Side-chain edits to a helical minibinder against a GIY-YIG domain protein

The starting design is a 63-residue minibinder that lays two helices against a GIY-YIG domain-containing protein from Gammaproteobacteria. All structures and binding changes here come from computation, not experiment.

Target: MNFDDLVRLTGQFFERHWDKAENVEMPVWKNNWGWQGSVPYHNKGGVYALLDKDGAVIYVGLGVSRGNQLYKEHGISRRLLSHVIATDKSKGRGYYTPKQEWAGVSDIAAIGFPKDYCYLAAGLEHFLIERISPVRNRTLTANGD

Starting design: MNVEVDPSLSEEELEDLFIELADELSAYIAKQGLEGTAESQRLYDRFLDEFDEYIEEYYRRRQ

Co-folded model of the target and the binder:
């Protein structure tokens, strides 16, 4: 499954769970970040996806962990900058590369939620993992018994 | 974290501090051979919790 599958499945999730009467624009995915500057939705909480060189989704993760205001507004960037990416030392500050454990990652996609809607991000993460079964999530889920 | 809260930092400098500390932790994890282990994940999670405490105190001191 690829980025188009993320978008399609997320549309199914929002059809069930996004209240269009709220007059708040529905969140959308961004991809093709380019490893430079602010990560996609750097000032929002939400869901991120890691894609390999073939465009396959190999991991889905959550950047909203608690009710802390900062996590609701920066949860994506904090998770990515701590767990997934590091400064590319050959290029310096503002340039990034996957950490060694994520060396197969070629792109990062993200979807950022308005802070009052971050509670839906955990649901979306779960919905996507069940339907996509990414190899890096499936290994952990399969061993969770 | 052994970093004293500095309420005089701009928000941009605060983000730079976060990135610097995260990179230092990654270098430590690599040096210890912990990449991809459950221990490394616990260290990153602890870092996030400790930096949240820094942030809460940073904003408290600026008010």
């Amino acid at each position: 499954m690829n980025f188009d599958d993320l978008v399609r499945l997320t549309g199914q999730f929002f059809e069930r769970h996004w209240d269009k009467a709220e007059n708040v624009e529905m969140p959308v995915w961004k991809n093709n970040w380019g490893w430079q500057g602010s990560v996609p939705y750097h000032n929002k909480g939400g869901v991120y996806a890691l894609l390999d060189k073939d465009g396959a989704v190999i991991y889905v993760g959550l950047g909203v962990s608690r009710g802390n205001q900062l996590y609701k507004e920066h949860g994506i960037s904090r998770r990515l900058l701590s767990h997934v990416i590091a400064t590319d030392k050959s290029k310096g500050r503002g340039y990034y590369t996957p950490k060694q454990e994520w060396a197969g990652v070629s792109d990062i996609a993200a979807i950022g939620f308005p802070k009052d809607y971050c509670y839906l991000a955990a649901g979306l993460e779960h919905f996507l993992i069940e339907r996509i079964s990414p190899v890096r999530n499936r290994t952990l889920t399969a061993n969770g018994d | 974290m052994n970093v004293e809260v500095d309420p005089s930092l701009s928000e941009e400098e605060l983000e730079d501090l976060f990135i610097e500390l995260a990179d230092e932790l990654s270098a430590y994890i690599a040096k210890q051979g912990l990449e991809g282990t459950a221990e490394s994940q616990r260290l990153y999670d602890r870092f996030l919790d400790e930096f949240d405490e820094y942030i809460e105190e940073y904003y408290r001191r600026r008010q």

The binder's first helix rests F18 and I19 on target L81, while D16 and D23 reach target R93 and T87. Its second helix runs along target R78, R79, S82 and H83, a positively charged, polar stretch. Each round edits the best design so far, called the parent sequence.

Round 1 is S26→D, at a first-helix serine that hydrogen bonds to target K99. The variant is predicted to bind worse. D26 makes a salt bridge with K99, but binder D23 loses its backbone hydrogen bond and packing with target T87, which may outweigh the gain.

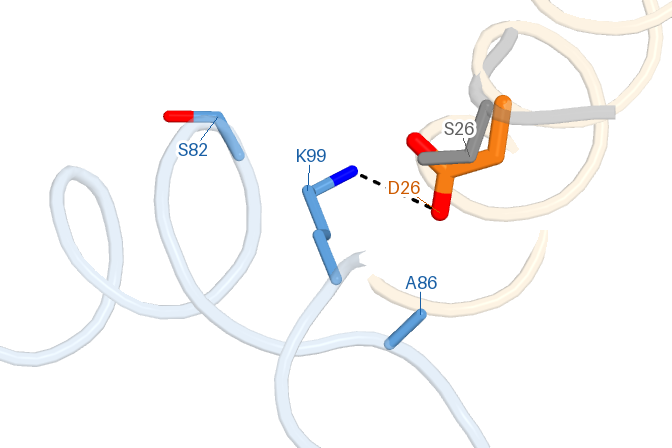
S26→D near target S82, A86 and K99, with the old side chain in gray, the new one in orange and target residues in blue. Dashes in these pictures mark polar contacts in a single prediction; only those that persist from model to model count as bonds in the text.

Round 2 tries E20→M + F47→I + F51→Y. E20 has no stable contact, while the second-helix rings F47 and F51 lie against target S82 and R78, respectively. Predicted binding is far worse. The complex has no reliable modelled arrangement, so there are no contacts to explain why.

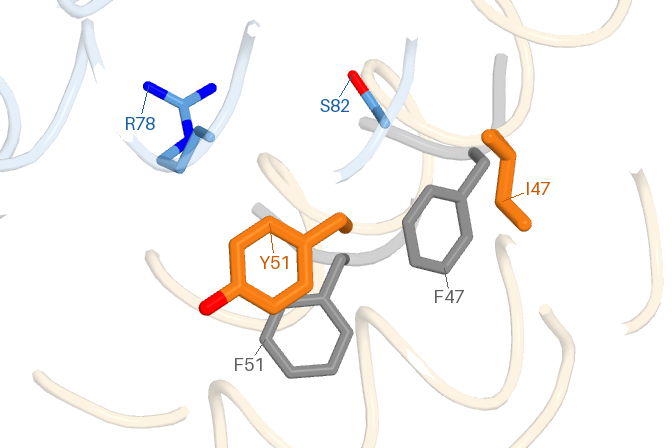
F47→I and F51→Y beside target R78 and S82.

Round 3 makes L48→D in the second helix, where the leucine leans on target R78 and S82. This one is predicted to bind better and becomes the parent sequence. D48 forms a salt bridge with target R79, hydrogen bonds to S82 and H83, and a backbone hydrogen bond with R78. The likely lesson is that a pocket lined with positive charges and hydrogen-bond donors suits a carboxylate, which can answer them as leucine cannot.

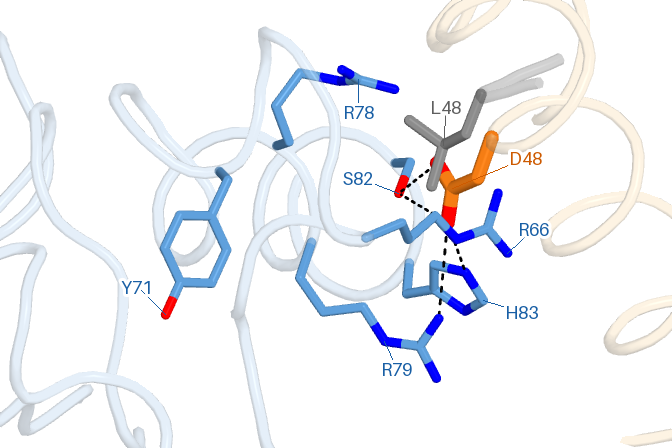
L48→D among target R66, Y71, R78, R79, S82 and H83.

Round 4 returns to S26→D, with the serine now only grazing target K99. The design is predicted to bind much worse. Again the K99 salt bridge appears, and again binder D23 loosens its hold on target T87. Binder F18 also leaves target S82. In this background, the new charge pair apparently does not pay for the rearrangement.

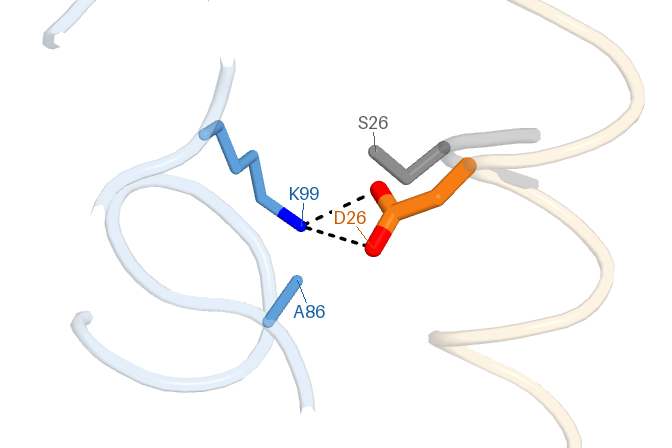
S26→D with target A86 and K99.

Round 5 tests Q41→R, at a second-helix glutamine that just brushes target H83. The variant is predicted to bind about as well as the parent sequence, which stays. R41 hydrogen bonds to the target's Y59 but sits near the like charge of target R79, so gain and cost may cancel.

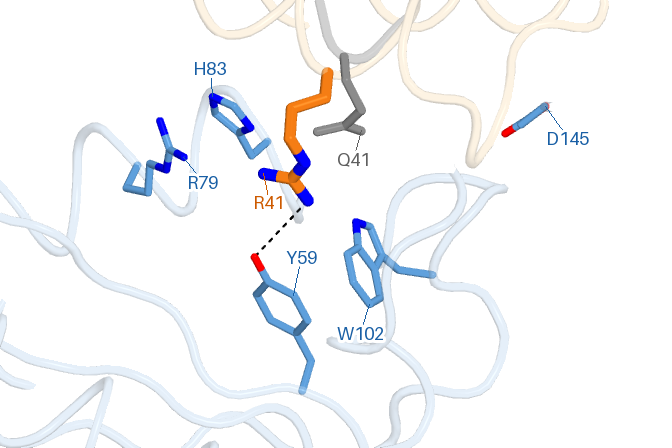
Q41→R near target Y59, R79, H83, W102 and D145.

Round 6 combines E12→M + G36→H + D52→Q. E12 forms a salt bridge with target R93, loop residue G36 scarcely meets target E101, and D52 bridges target R66 and R78. Together they are predicted to bind far worse. H36 gains hydrogen bonds to target R136 and the E101 backbone, but M12 hardly reaches R93 and Q52 keeps only a hydrogen bond to R78. Removing acids that face arginines is a plausible cost, though no edit is isolated.

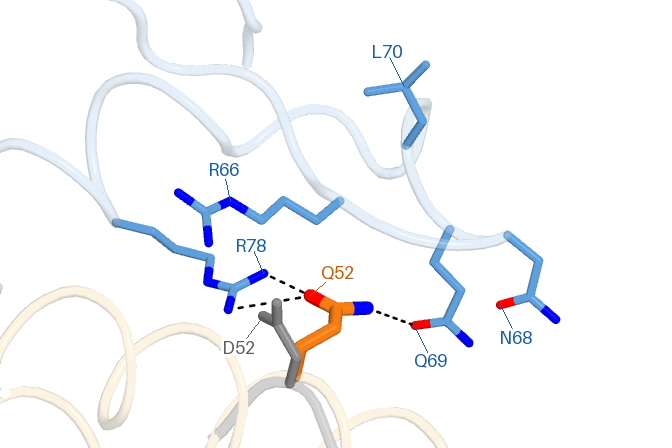
D52→Q beside target R66, N68, Q69, L70 and R78.

Round 7 is D23→Q + E35→I + D49→E. D23 hydrogen bonds to target T87, E35 in the loop rests on target Q100 and E101, and D49 pairs with target R66. The result is predicted to bind much worse. With no dependable placement of the binder, the contacts offer no explanation.

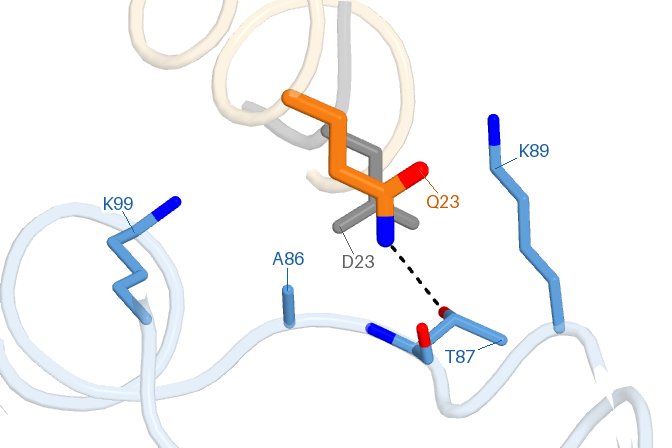
D23→Q near target A86, T87, K89 and K99.

Round 8 brings D23→E + Y44→F + F51→Y. D23 holds target T87, Y44 in the second helix lies on target H83 and K99, and F51 skims target R78. This set is predicted to bind far worse. Each swap is chemically conservative, yet the binder's position becomes uncertain and the cause cannot be traced.

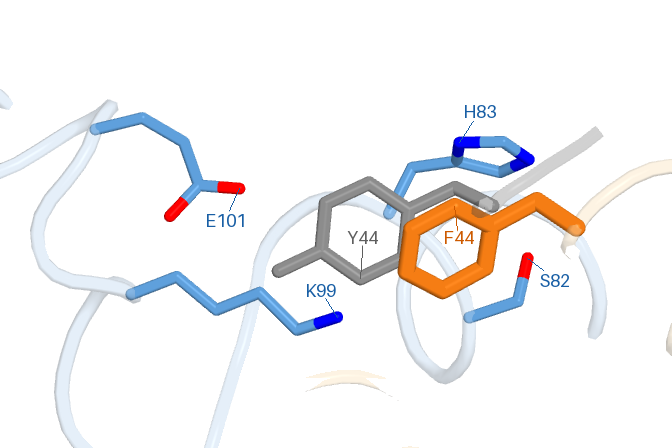
Y44→F among target S82, H83, K99 and E101.

Round 9 applies Q41→Y + D48→T + E56→L. Q41 is at the fringe of target H83, D48 engages target R78, R79, S82 and H83, and E56 hydrogen bonds to target N68. Predicted binding comes out much worse. Y41 makes only glancing contacts, L56 rests on N68, and T48 retains just the S82 hydrogen bond. Losing the carboxylate's network is the natural suspect, given round 3.

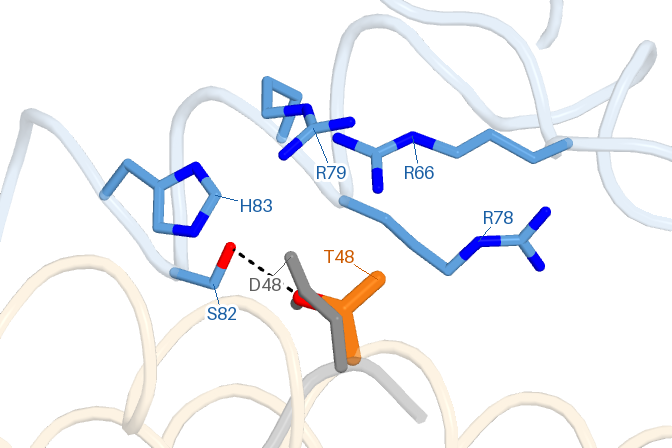
D48→T with target R66, R78, R79, S82 and H83.

Round 10 changes I19→M, where the isoleucine sits against target L81. The variant is predicted to bind far worse. M19 touches both L81 and target A86, but binder D49 loses its salt bridge with target R66, and binder D23 and D48 each give up a contact. The longer, more flexible side chain may shift how the helices seat.

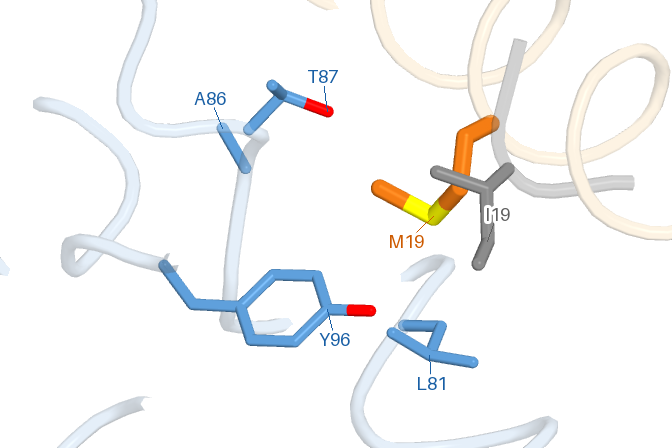
I19→M near target L81, A86, T87 and Y96.

Round 11 tries F18→L + D49→N + F51→M. F18 covers target R78, L81 and S82, D49 pairs with target R66, and F51 lightly touches R78. The combination is predicted to bind much worse. Two aromatic rings and a charge go at once, and the modelled complex is too uncertain to say which matters.

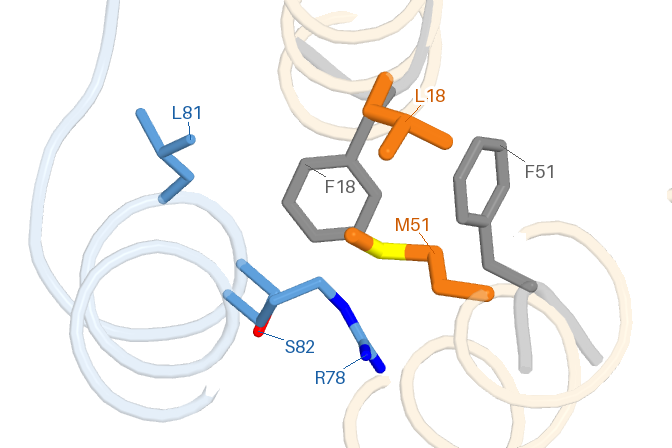
F18→L and F51→M beside target R78, L81 and S82.

Round 12 joins S26→D + Q41→R + Y44→R. S26 and Q41 have only marginal contact with target K99 and H83, respectively, and Y44 lies across both. The trio is predicted to bind better, and all three edits carry forward. D26 packs against K99 and forms a salt bridge with it. R41 now bridges target E101 and D145 and rests on L140. R44 keeps the tyrosine's packing and hydrogen bonds to the target S82 backbone, despite the nearby positive charge of K99.

Neither S26→D nor Q41→R helped alone, and binder D23 loses T87 contacts here too, so context seems decisive. Perhaps D26 offsets the charge of R44 while R41 finds acidic partners, but Y44→R is never tested by itself.

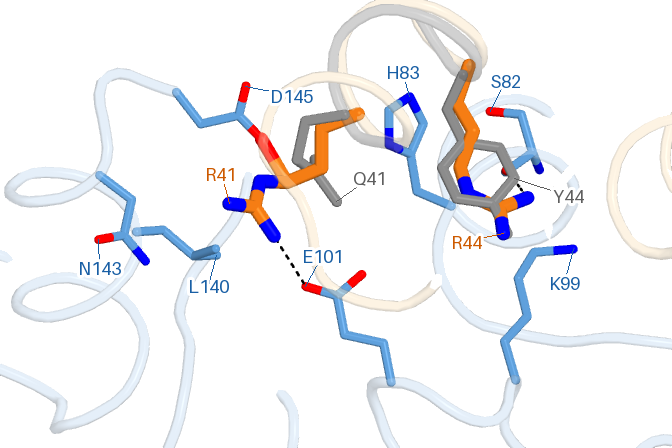
Q41→R and Y44→R among target S82, H83, K99, E101, L140, N143 and D145.

Round 13 is F18→L + R41→E + R44→Y. F18 lies on target R78 and L81, R41 pairs with target E101 and D145, and R44 contacts target S82, H83 and K99. This design is predicted to bind far worse. L18 keeps the ring's partners and adds target S77, but Y44 touches only S82, and E41 puts a negative charge beside D145. Trading attraction for repulsion probably contributes.

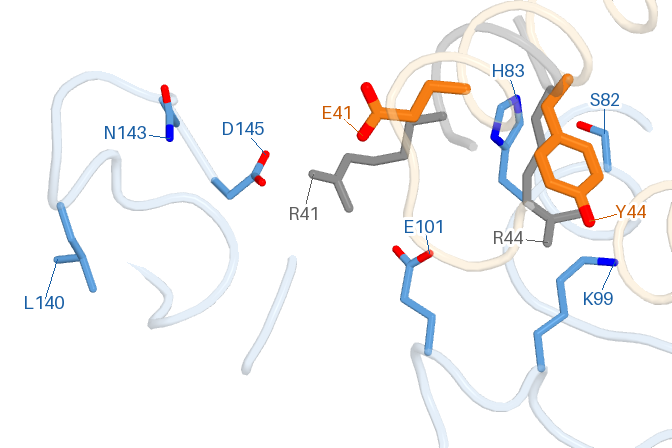
R41→E and R44→Y with target S82, H83, K99, E101, L140, N143 and D145.

Round 14 tests D16→L + E35→L + F51→K. D16 forms a salt bridge with target R93, E35 rests on target Q100, and F51 grazes target R78. Binding is predicted to be much worse. L35 extends to target E101, but L16 only packs against R93, K51 makes faint contacts, and binder F18 comes off target R78 and L81. F51 may support the neighboring packing despite its slight direct contact.

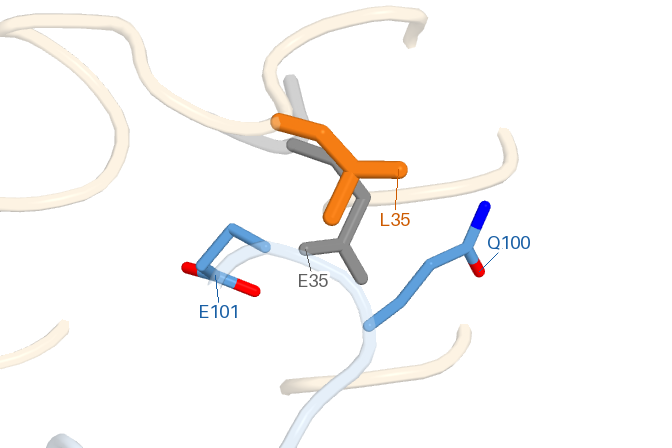
E35→L beside target Q100 and E101.

Round 15 makes D23→E + Y28→E + E35→I. D23 has a hydrogen bond to target T87, Y28 has no lasting target contact, and E35 lies on target Q100. The new sequence is predicted to bind better and takes over as the parent sequence. E23 packs on target A86 and T87 and restores the hydrogen bond to the T87 backbone, plausibly through its extra reach. I35 covers Q100 and E101, removing an acid from beside an acid, while E28 stays off the target. Credit cannot be divided, and D23→E and E35→I each appeared earlier in a set that fared badly.

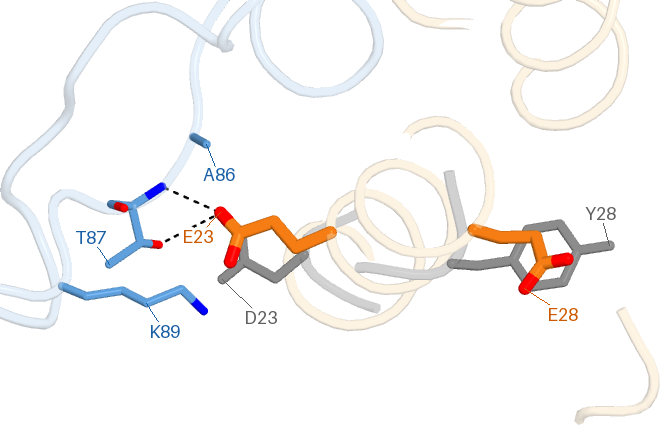
D23→E and Y28→E, shown with target A86, T87 and K89.

Round 16 tries E56→L, where the glutamate packs against target N68 and Y71 and has a backbone hydrogen bond with Y71. Predicted binding is essentially unchanged, so the parent sequence stays. L56 and binder I55 settle on target L70, apparently swapping one set of contacts for a comparable one.

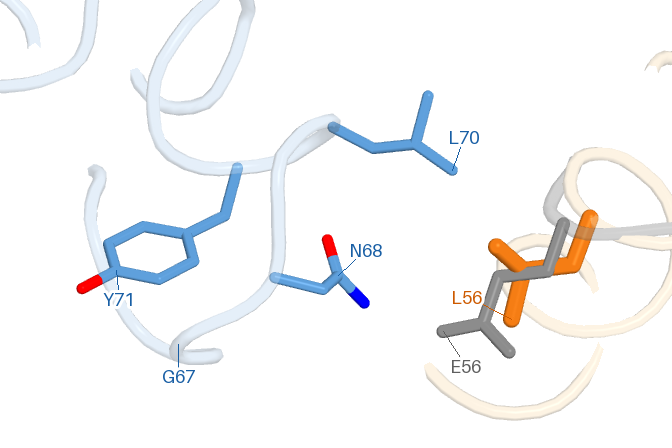
E56→L near target G67, N68, L70 and Y71.

The best design overall comes from round 15 and carries D23→E + S26→D + Y28→E + E35→I + Q41→R + Y44→R + L48→D. It is predicted to bind far better than the start, with a confidently modelled interface.

Final design: MNVEVDPSLSEEELEDLFIELAEELDAEIAKQGLIGTAESRRLRDRFDDEFDEYIEEYYRRRQ

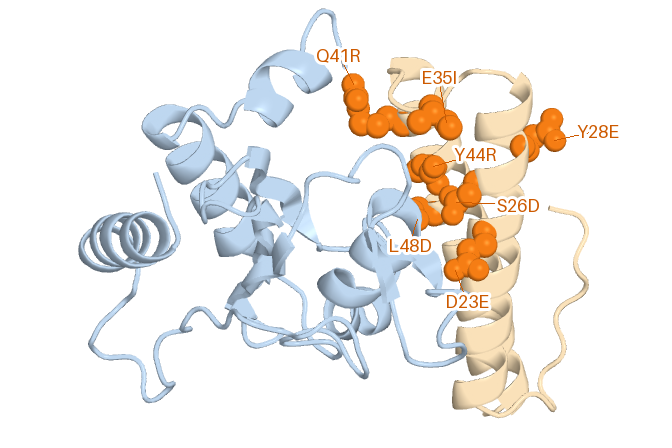
The whole final complex, with the target in pale blue, the binder in pale orange and side chains that differ from the start as orange spheres.

For this target, the predictions favor an acidic binder face opposite the basic residues. The clearest case is aspartate at binder position 48, facing target R79, S82 and H83. Around it, binder D45, D49 and D52 pair with target R79, R66 and R78, while binder E12 and D16 meet target R93. Hydrophobic contact centers on binder F18 and I19 against target L81, with binder F47 and F51 nearby.

Other preferences come as sets: aspartate at binder position 26 for target K99 together with arginines at 41 and 44 toward target L140 and E101, and glutamate at 23 for target T87 alongside isoleucine at 35 and glutamate at 28. Position 56 accepts glutamate or leucine. The predictions argue against methionine at 19 and against adding D26 alone. More tentatively, since these edits came in groups, they argue against neutralizing the arginine-facing acids, placing an acid at 41, or replacing the rings at 18, 47 and 51.